# Mutating a minibinder against an SDR family oxidoreductase

This site on an SDR family oxidoreductase from Pseudomonadota posed a mixed chemical problem: methionines and aromatic rings lay beside glycine-rich loops with exposed backbone, so a binder had to cover greasy surface without stranding polar groups. All structures here were modelled, so read every binding effect as a prediction rather than a measurement.

Target: MADDLDGKVVIVTGATSGIGFATALAFAEKGARLILSGRASVDPIVTQCRMQGAEAFGLSGDLANEELSRNLVEEAISRFGTVNILINNAGFGTSGDVETVEESQLRAVWDVNFLAAFRMSRLVIPLIRQHGGGAILFTTALAGMYGMANALAYSTSKAAVINLCKAMAMEVSRDGITCNCVSPGPVDTPMLQEAIDAYGISREEFRASSPTGRIATAQDVANALLFLSSGAARSINGHVLVVDNGMYAGMFTPRPI

Starting binder, 84 residues: GKDGRISADDFDLMLFFQGIIDAIRREFGFTREEYKKALKLLKDSFVNGNKDGSKENKEKSKALLKEDAAHLFRLIRERLAARQ

Predicted starting complex, target first:
């Protein structure tokens, strides 16, 4: 039922790499019209979406700057007249434990992971309401669901996003707006191969820790975001959908592939 | 990045590797100093992979980190092998 996305106006933040990049392409393939952001140049992802036949525009910049949030929504209005779906995917982490994390790093992570998602969401809600409903999605993290050492700024920011999603689900559901999170586990990025090369840990050893024997891809996460944005998910609201091959569902003894 | 930023995708992956190091510590016993060094090398590798900059500069930084990391992870594997 993801086929009801044709013609929908979708904003994807953090669209210039990884999950956001794959998500933008997935919506483009379904006929969505796109407004994209990222810290790196948006030109490559805009070009690729256009090569798939989608109308796509974007703005490069750091979402810690609140003007970028306003400009993205203004671009959606100017180009397409509306917003139907918002994918809050922009985010980053820094290391640090409770005794060593600097408050400036904590604030910087929260400014992007939480506050930018909040700003974007409050800006699009009136537009989504006016056009008959839609969806607001958040890319969260297992670190927002479970405590993980040396990740205080990231973990707390992602936990705050999970509860932002749930609070919004209570506030805007009568407008036909669903609010949901996708929490990925480890995702196969270029850094996985660099870690394999640097540390002598084979892909097979990594996969042995996964109950399915797979490592999730950016496309696997994009598919979850796409589903939760569709009419097939109209009764899923305030949910955190974990995409981790079962790695955190229980205690799994690693096995050879 | 330039400010120690690691993309969310890479940060989630780094935390998984951190979990592996934690499990090895529990089963085979690192000294406090070995454990702290392992975590720092892991973090520095991911920070370097997320830097803006030329491929040449990233490769120079990666080569330096790889030498330190290879030594430490060889020690980890030796302790794993000794259990069997």
């Amino acid at each position: 039922m993801a086929d009801d996305l044709d013609g929908k106006v979708v904003i994807v933040t953090g669209a210039t790499s990884g999950i956001g990049f794959a998500t933008a392409l997935a919506f483009a393939e379904k006929g969505a019209r796109l407004i994209l952001s990222g810290r790196a140049s948006v030109d490559p992802i805009v070009t690729q979406c256009r090569m798939q036949g989608a109308e796509a525009f974007g703005l490069s910049g750091d979402l810690a700057n609140e003007e970028l949030s306003r400009n993205l929504v203004e671009e959606a209005i100017s180009r397409f007249g509306t917003v139907n779906i918002l994918i809050n995917n922009a985010g980053f982490g820094t290391s640090g434990d409770v005794e060593t994390v600097e408050e400036s790093q904590l604030r910087a992570v929260w400014d992007v992971n939480f506050l930018a998602a909040f700003r974007m969401s409050r800006l699009v809600i009136p537009l989504i309401r006016q056009h008959g409903g839609g969806a607001i999605l958040f890319t969260t993290a297992l670190a927002g669901m479970y405590g993980m050492a040396n990740a205080l700024a990231y973990s707390t920011s992602k936990a705050a996003v999970i509860n932002l999603c749930k609070a919004m689900a209570m506030e805007v559901s009568r407008d036909g707006i669903t609010c949901n999170c996708v929490s990925p586990g480890p995702v196969d990025t270029p850094m996985l191969q660099e870690a394999i090369d640097a540390y002598g840990i084979s892909r097979e050893e990594f996969r042995a820790s996964s109950p399915t024997g797979r490592i999730a891809t950016a496309q696997d996460v994009a598919n979850a975001l796409l589903f939760l944005s569709s009419g097939a998910a109209r009764s899923i609201n305030g949910h955190v959908l974990v995409v981790d091959n079962g790695m955190y569902a229980g205690m799994f003894t690693p096995r050879p592939i | 990045g330039k400010d120690g930023r690691i993309s969310a995708d890479d940060f989630d992956l780094m935390l998984f590797f951190q979990g592996i190091i934690d499990a090895i510590r529990r089963e085979f016993g690192f000294t406090r100093e070995e454990y702290k060094k392992a975590l720092k090398l892991l973090k520095d590798s991911f920070v370097n992979g997320n830097k803006d900059g030329s491929k040449e500069n990233k490769e120079k930084s990666k080569a330096l980190l790889k030498e330190d990391a290879a030594h430490l992870f060889r020690l980890i594997r030796e302790r794993l092998a000794a259990r069997q």

Every mutation was in the binder, and each mutant was compared with the baseline, the best design up to that point.

## Isoleucine in place of Leu13, leucine in place of Arg77

This mutant was predicted to engage the target less strongly than the baseline, and could not be placed reliably. Leu13, in the first helix, had rested against the target's Met191, Leu192 and Phe206, while Arg77 had paired with target Glu205. Altered branching or the lost charge could have been responsible.

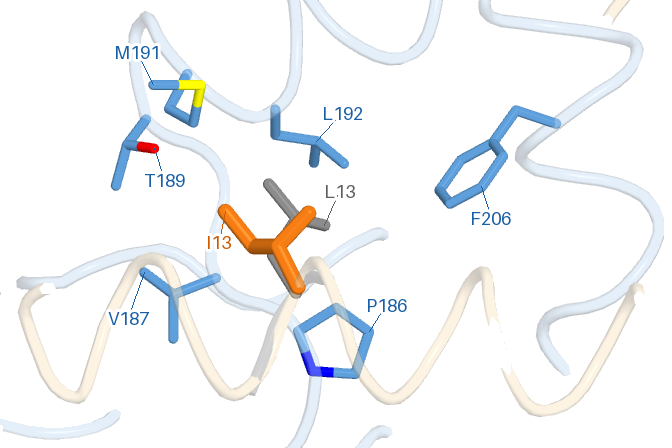
Isoleucine (orange, new) in place of Leu13 (gray, old), near target Met191, Leu192 and Phe206 (blue). Only one of the repeated predictions is pictured each time, with dashes for its possible hydrogen bonds; the text follows the consensus of the predictions, so the two can differ.

## Threonine in place of Asp3, tyrosine in place of Leu42

Predicted binding deteriorated. Both positions were peripheral, and tyrosine only grazed target Tyr199, as leucine had. Elsewhere, binder Gln18 gained a hydrogen bond, while Lys43 left target Ser95 and Arg77 lost its hydrogen bond to target Gly200, suggesting an indirect cost.

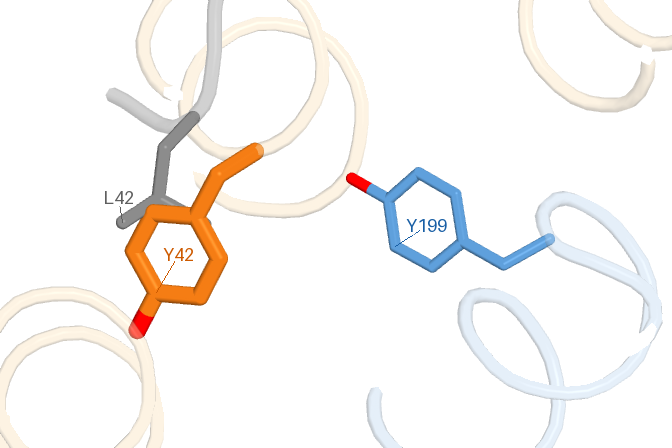
Tyrosine in place of Leu42, beside target Tyr199.

## Valine in place of Asp10, tryptophan in place of Phe46

Adding these mutations was expected to weaken binding, and left the pose uncertain. Both original residues had touched target Met191, and Asp10 had hydrogen-bonded to target Thr189. Valine's side chain could not supply that bond, and tryptophan may have been too bulky.

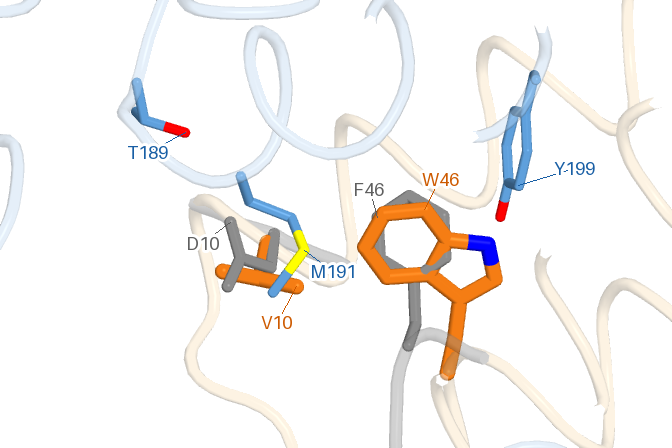
Valine in place of Asp10 and tryptophan in place of Phe46, near target Thr189, Met191 and Tyr199.

## Tyrosine in place of Phe16, glutamate in place of Leu42

Per the model, this pair probably lowered affinity sharply; no dependable pose emerged. Phe16 had nestled among target Pro186, Phe206, Ser209 and Met247. An added hydroxyl might have crowded that pocket, though the new charge on the second helix was equally suspect.

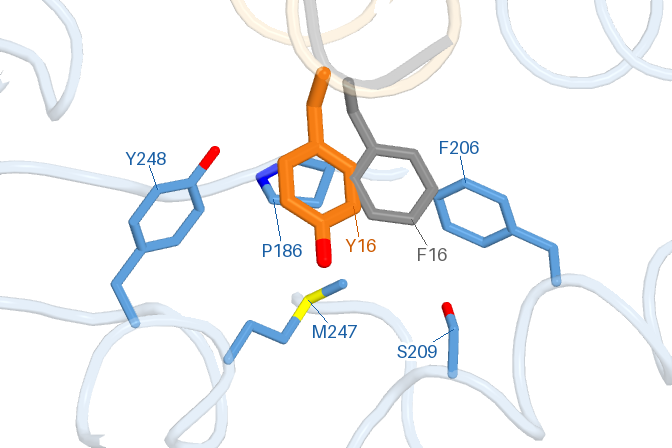
Tyrosine in place of Phe16, near target Pro186, Phe206, Ser209 and Met247.

## Leucine in place of Met14, histidine in place of Phe46, serine in place of Ala69

The mutant bound less strongly than the baseline in the prediction, with its placement unresolved. Met14 had been marginal, but Phe46 and Ala69 had covered target Met191 and Tyr199. More polar replacements plausibly suited those surfaces less well.

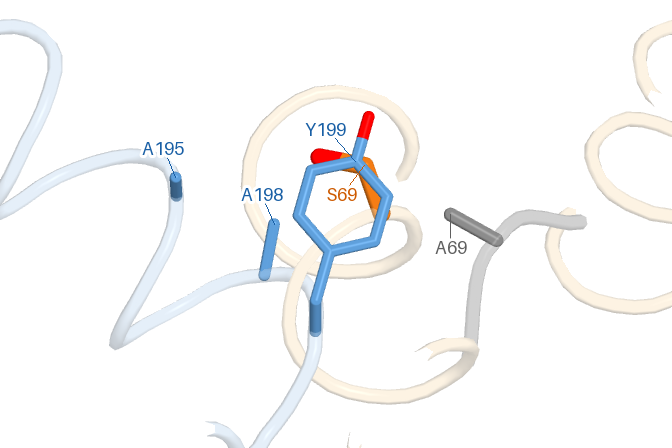
Serine in place of Ala69, overlaid on the earlier pose near target Ala195, Ala198 and Tyr199.

## Aspartate in place of Lys2, histidine in place of Phe16

Predicted binding improved greatly, and this became the baseline. Position 2 made no lasting contact either way. The smaller histidine ring kept target Pro186 and Phe206 but drew away from Ser209 and Met247. Meanwhile, binder Phe17 reached target Tyr199, and Leu65 settled onto target Glu194 and Ala195, although some other contacts lapsed. That repacking may have helped, but neither mutation could be credited alone.

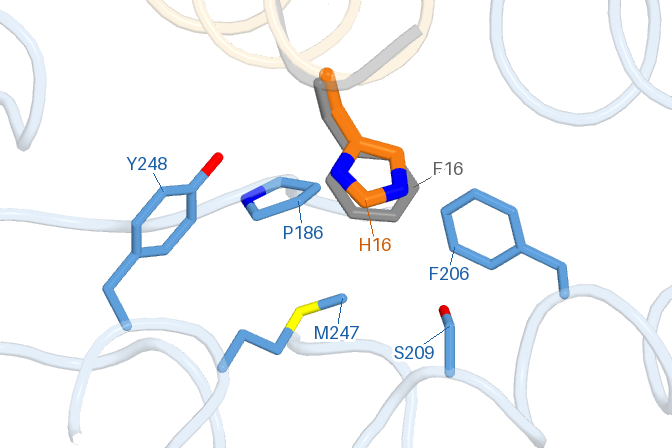
Histidine in place of Phe16, near target Pro186, Phe206, Ser209 and Met247.

## Leucine in place of Phe46, alanine in place of Phe73

These mutations were expected to make binding much weaker, and the pose became unreliable. The rings had lain against target Met191 and Tyr199, respectively. Phe46 had now been replaced in several weaker mutants, hinting that its shape mattered, though it never changed alone.

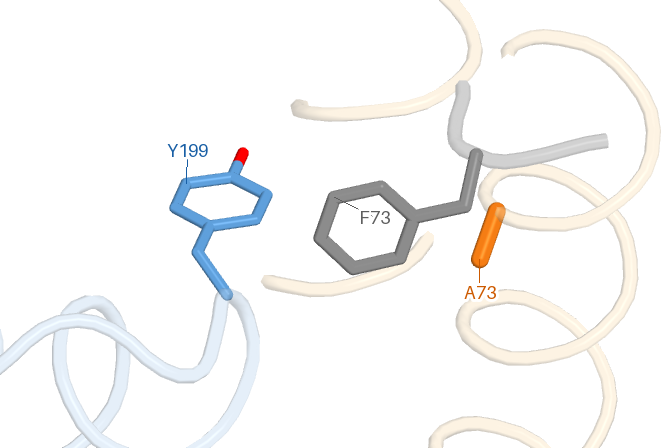
Alanine in place of Phe73, overlaid on the earlier pose beside target Tyr199.

## Asparagine in place of Asp2, leucine in place of Arg5, leucine in place of Asp10

Modelled affinity probably dropped steeply, with no trustworthy pose. Arg5, in the opening loop, had lain along target Phe92 and formed a salt bridge with target Asp62, despite the like charge of nearby Arg39. Leucine side chains could replace neither that bridge nor Asp10's hydrogen bond.

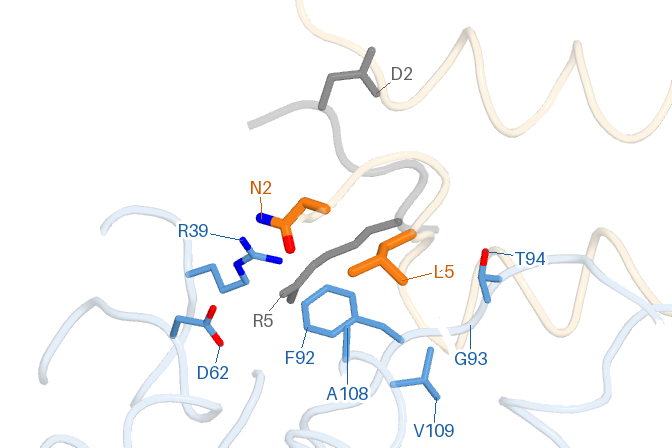
Leucine in place of Arg5 and asparagine in place of Asp2, with target Arg39, Asp62 and Phe92.

## Glutamine in place of Asp12, valine in place of Leu65

This mutant engaged the target far less strongly in the model. Asp12 had hydrogen-bonded to target Tyr154; the longer, neutral glutamine touched Gly185 instead. On the third helix, valine fell short of target Glu194 and Ala195, and binder Asp68 lost its hydrogen bond to target Tyr199.

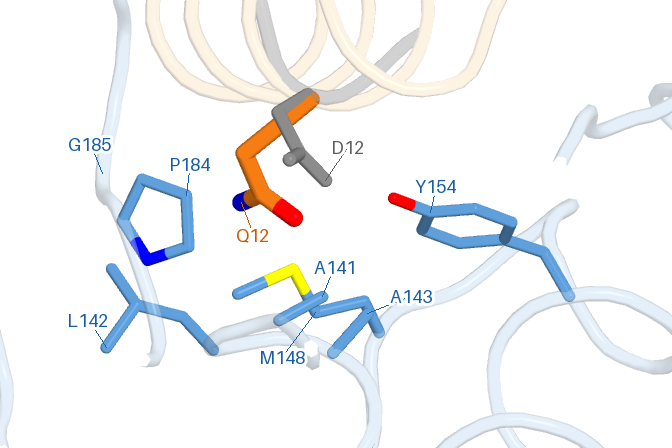
Glutamine in place of Asp12, near target Tyr154 and Gly185.

## Methionine in place of Phe11, methionine in place of Phe17, leucine in place of Lys62

Predicted binding deteriorated markedly. Met11 kept target Gly93 and Tyr154 but surrendered Thr94, Ser95 and Ala151, while Met17 lost target Leu192. Flexible chains apparently covered these surfaces less well than flat rings. Leu62 still touched target Glu194, but without a complementary charge.

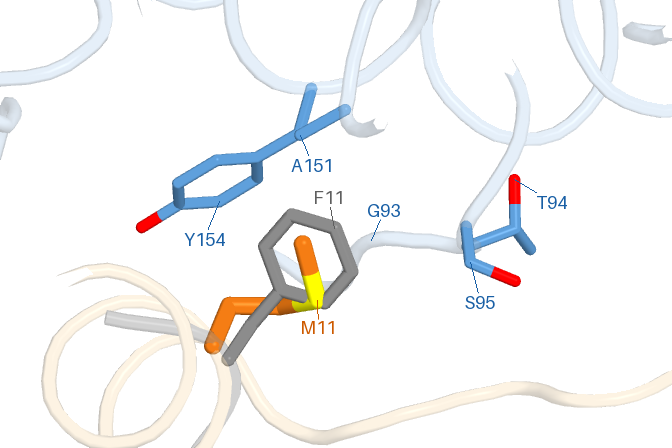
Methionine in place of Phe11, near target Gly93, Thr94, Ser95, Ala151 and Tyr154.

## Aspartate in place of Arg32, alanine in place of Gly49, lysine in place of Phe73

Adding these was expected to tighten binding, and they were carried into the baseline. Alanine's methyl group rested on target Met191, which glycine had only brushed, and may also have steadied the second helix. Position 32 stayed clear of the target. Lys73 gave up target Tyr199, so that ring contact appeared dispensable here. The individual contributions remained unresolved.

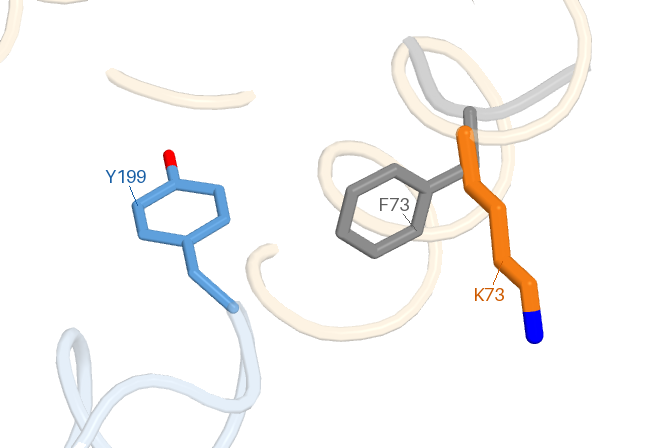
Lysine in place of Phe73, with target Tyr199.

## Glycine in place of Asp10, aspartate in place of Leu65

Per the model, affinity probably fell substantially. Glycine lost the hydrogen bond to target Thr189 and most contact with Met191. Asp65 abandoned target Glu194, Ala195 and Tyr199, perhaps because a short acid suited neither the nonpolar surface nor the neighboring glutamate.

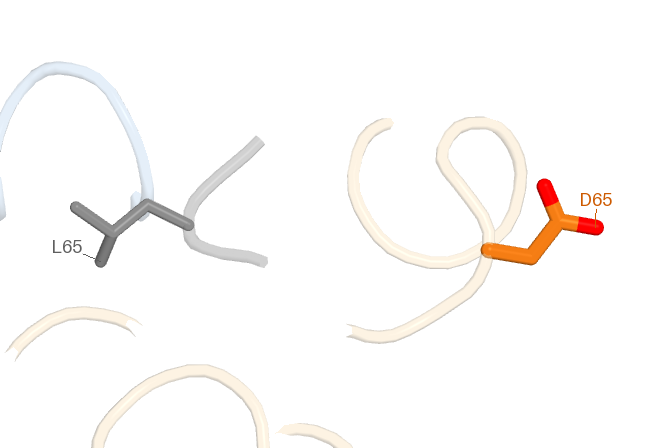
Aspartate in place of Leu65, with the old binder overlaid on the new pose and no target residue near enough to draw.

## Proline in place of Ile21, valine in place of Leu65

The mutant was predicted to bind much less strongly than the baseline. Valine touched target Ala198 instead of Glu194, Ala195 and Tyr199, again suggesting that leucine's reach mattered. Proline lost a faint contact with target Tyr199 and may have strained the first helix.

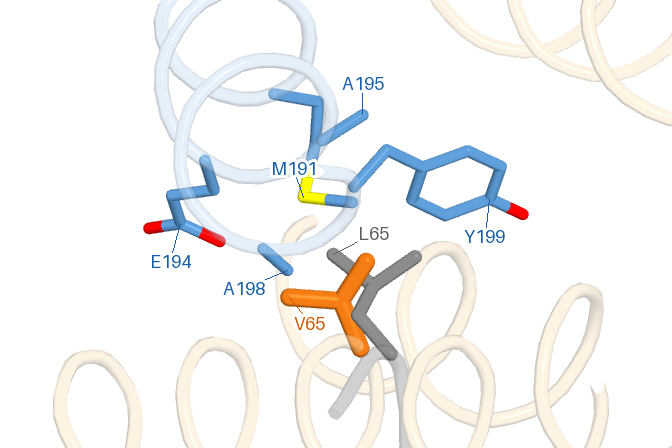
Valine in place of Leu65, near target Glu194, Ala195, Ala198 and Tyr199.

## Proline in place of Ala8, asparagine in place of Asp10, glutamate in place of Leu13

Computed binding worsened considerably. Proline, lacking an amide hydrogen, lost Ala8's backbone bond to target Gly91. Even the similarly shaped asparagine failed to keep the bond to target Thr189. Glu13 lost target Met191 and set a charge against Leu192, probably an unfavorable match.

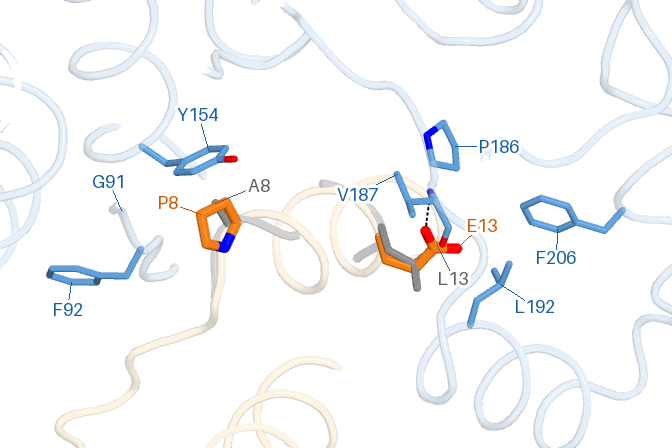
Glutamate in place of Leu13 and proline in place of Ala8, near target Gly91, Phe92, Tyr154 and Leu192.

## Asparagine in place of Asp2, alanine in place of Asp3, arginine in place of Lys62

These mutations were expected to make little difference to binding, and the baseline stood. The loop positions had offered little or no contact. Arginine added a salt bridge with target Glu194 without evident benefit, possibly because water competes well for such pairs.

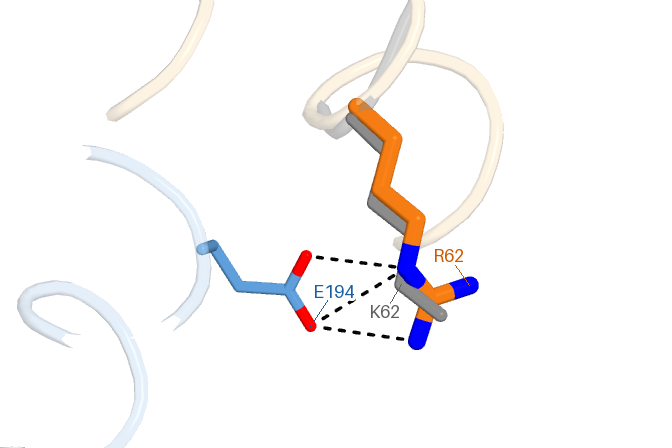
Arginine in place of Lys62, beside target Glu194.

## Aspartate in place of Ser7, phenylalanine in place of His16, methionine in place of Asn48

The model suggested essentially unaltered affinity, so these were not kept. Position 7 stayed marginal and position 48 out of contact. Phenylalanine met target Pro186, Phe206 and Met247, as histidine did in this baseline. Histidine therefore seemed inessential, leaving the earlier large gain without a clear explanation.

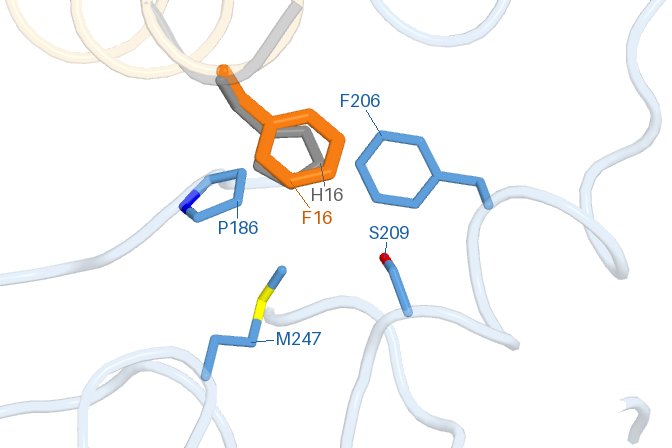
Phenylalanine in place of His16, near target Pro186, Phe206 and Met247.

## What the predictions favor at this site

The best design carried Asp2, His16, Asp32, Ala49 and Lys73. It was predicted to bind far better than the starting binder, with a confidently modelled interface.

Final binder: GDDGRISADDFDLMLHFQGIIDAIRREFGFTDEEYKKALKLLKDSFVNANKDGSKENKEKSKALLKEDAAHLKRLIRERLAARQ

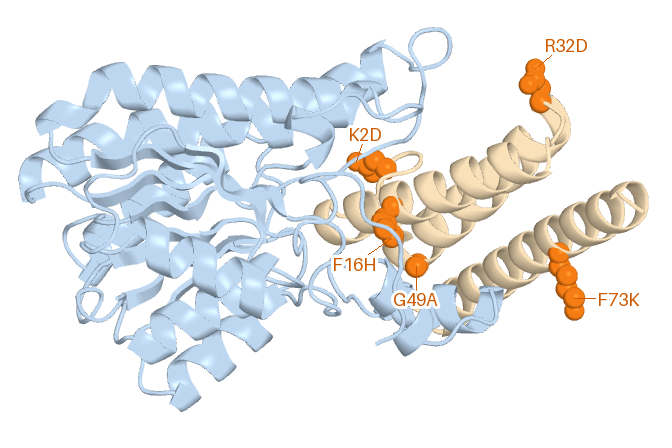
The final complex, with the target pale blue, the binder pale orange and mutated side chains as orange spheres.

Mutations always came in groups, so these preferences are inferences. The predictions favored a first helix with broad rings at binder positions 11 and 17, leucine at 13, and histidine or phenylalanine at 16. Around it, Phe46 and Ala49 covered target Met191, while Leu65 and Ala69 lay against target Tyr199.

The favored polar anchors were Arg5 to target Asp62, Asp10 to target Thr189, Asp12 to target Tyr154, and Asp68 to target Tyr199. The backbone of binder Ile6 and Ala8 paired with target Gly93 and Gly91, and either lysine or arginine suited binder position 62.

The predictions argued against removing those anchors, shortening Leu65, putting acids at binder positions 13 or 65, and introducing proline into the first helix.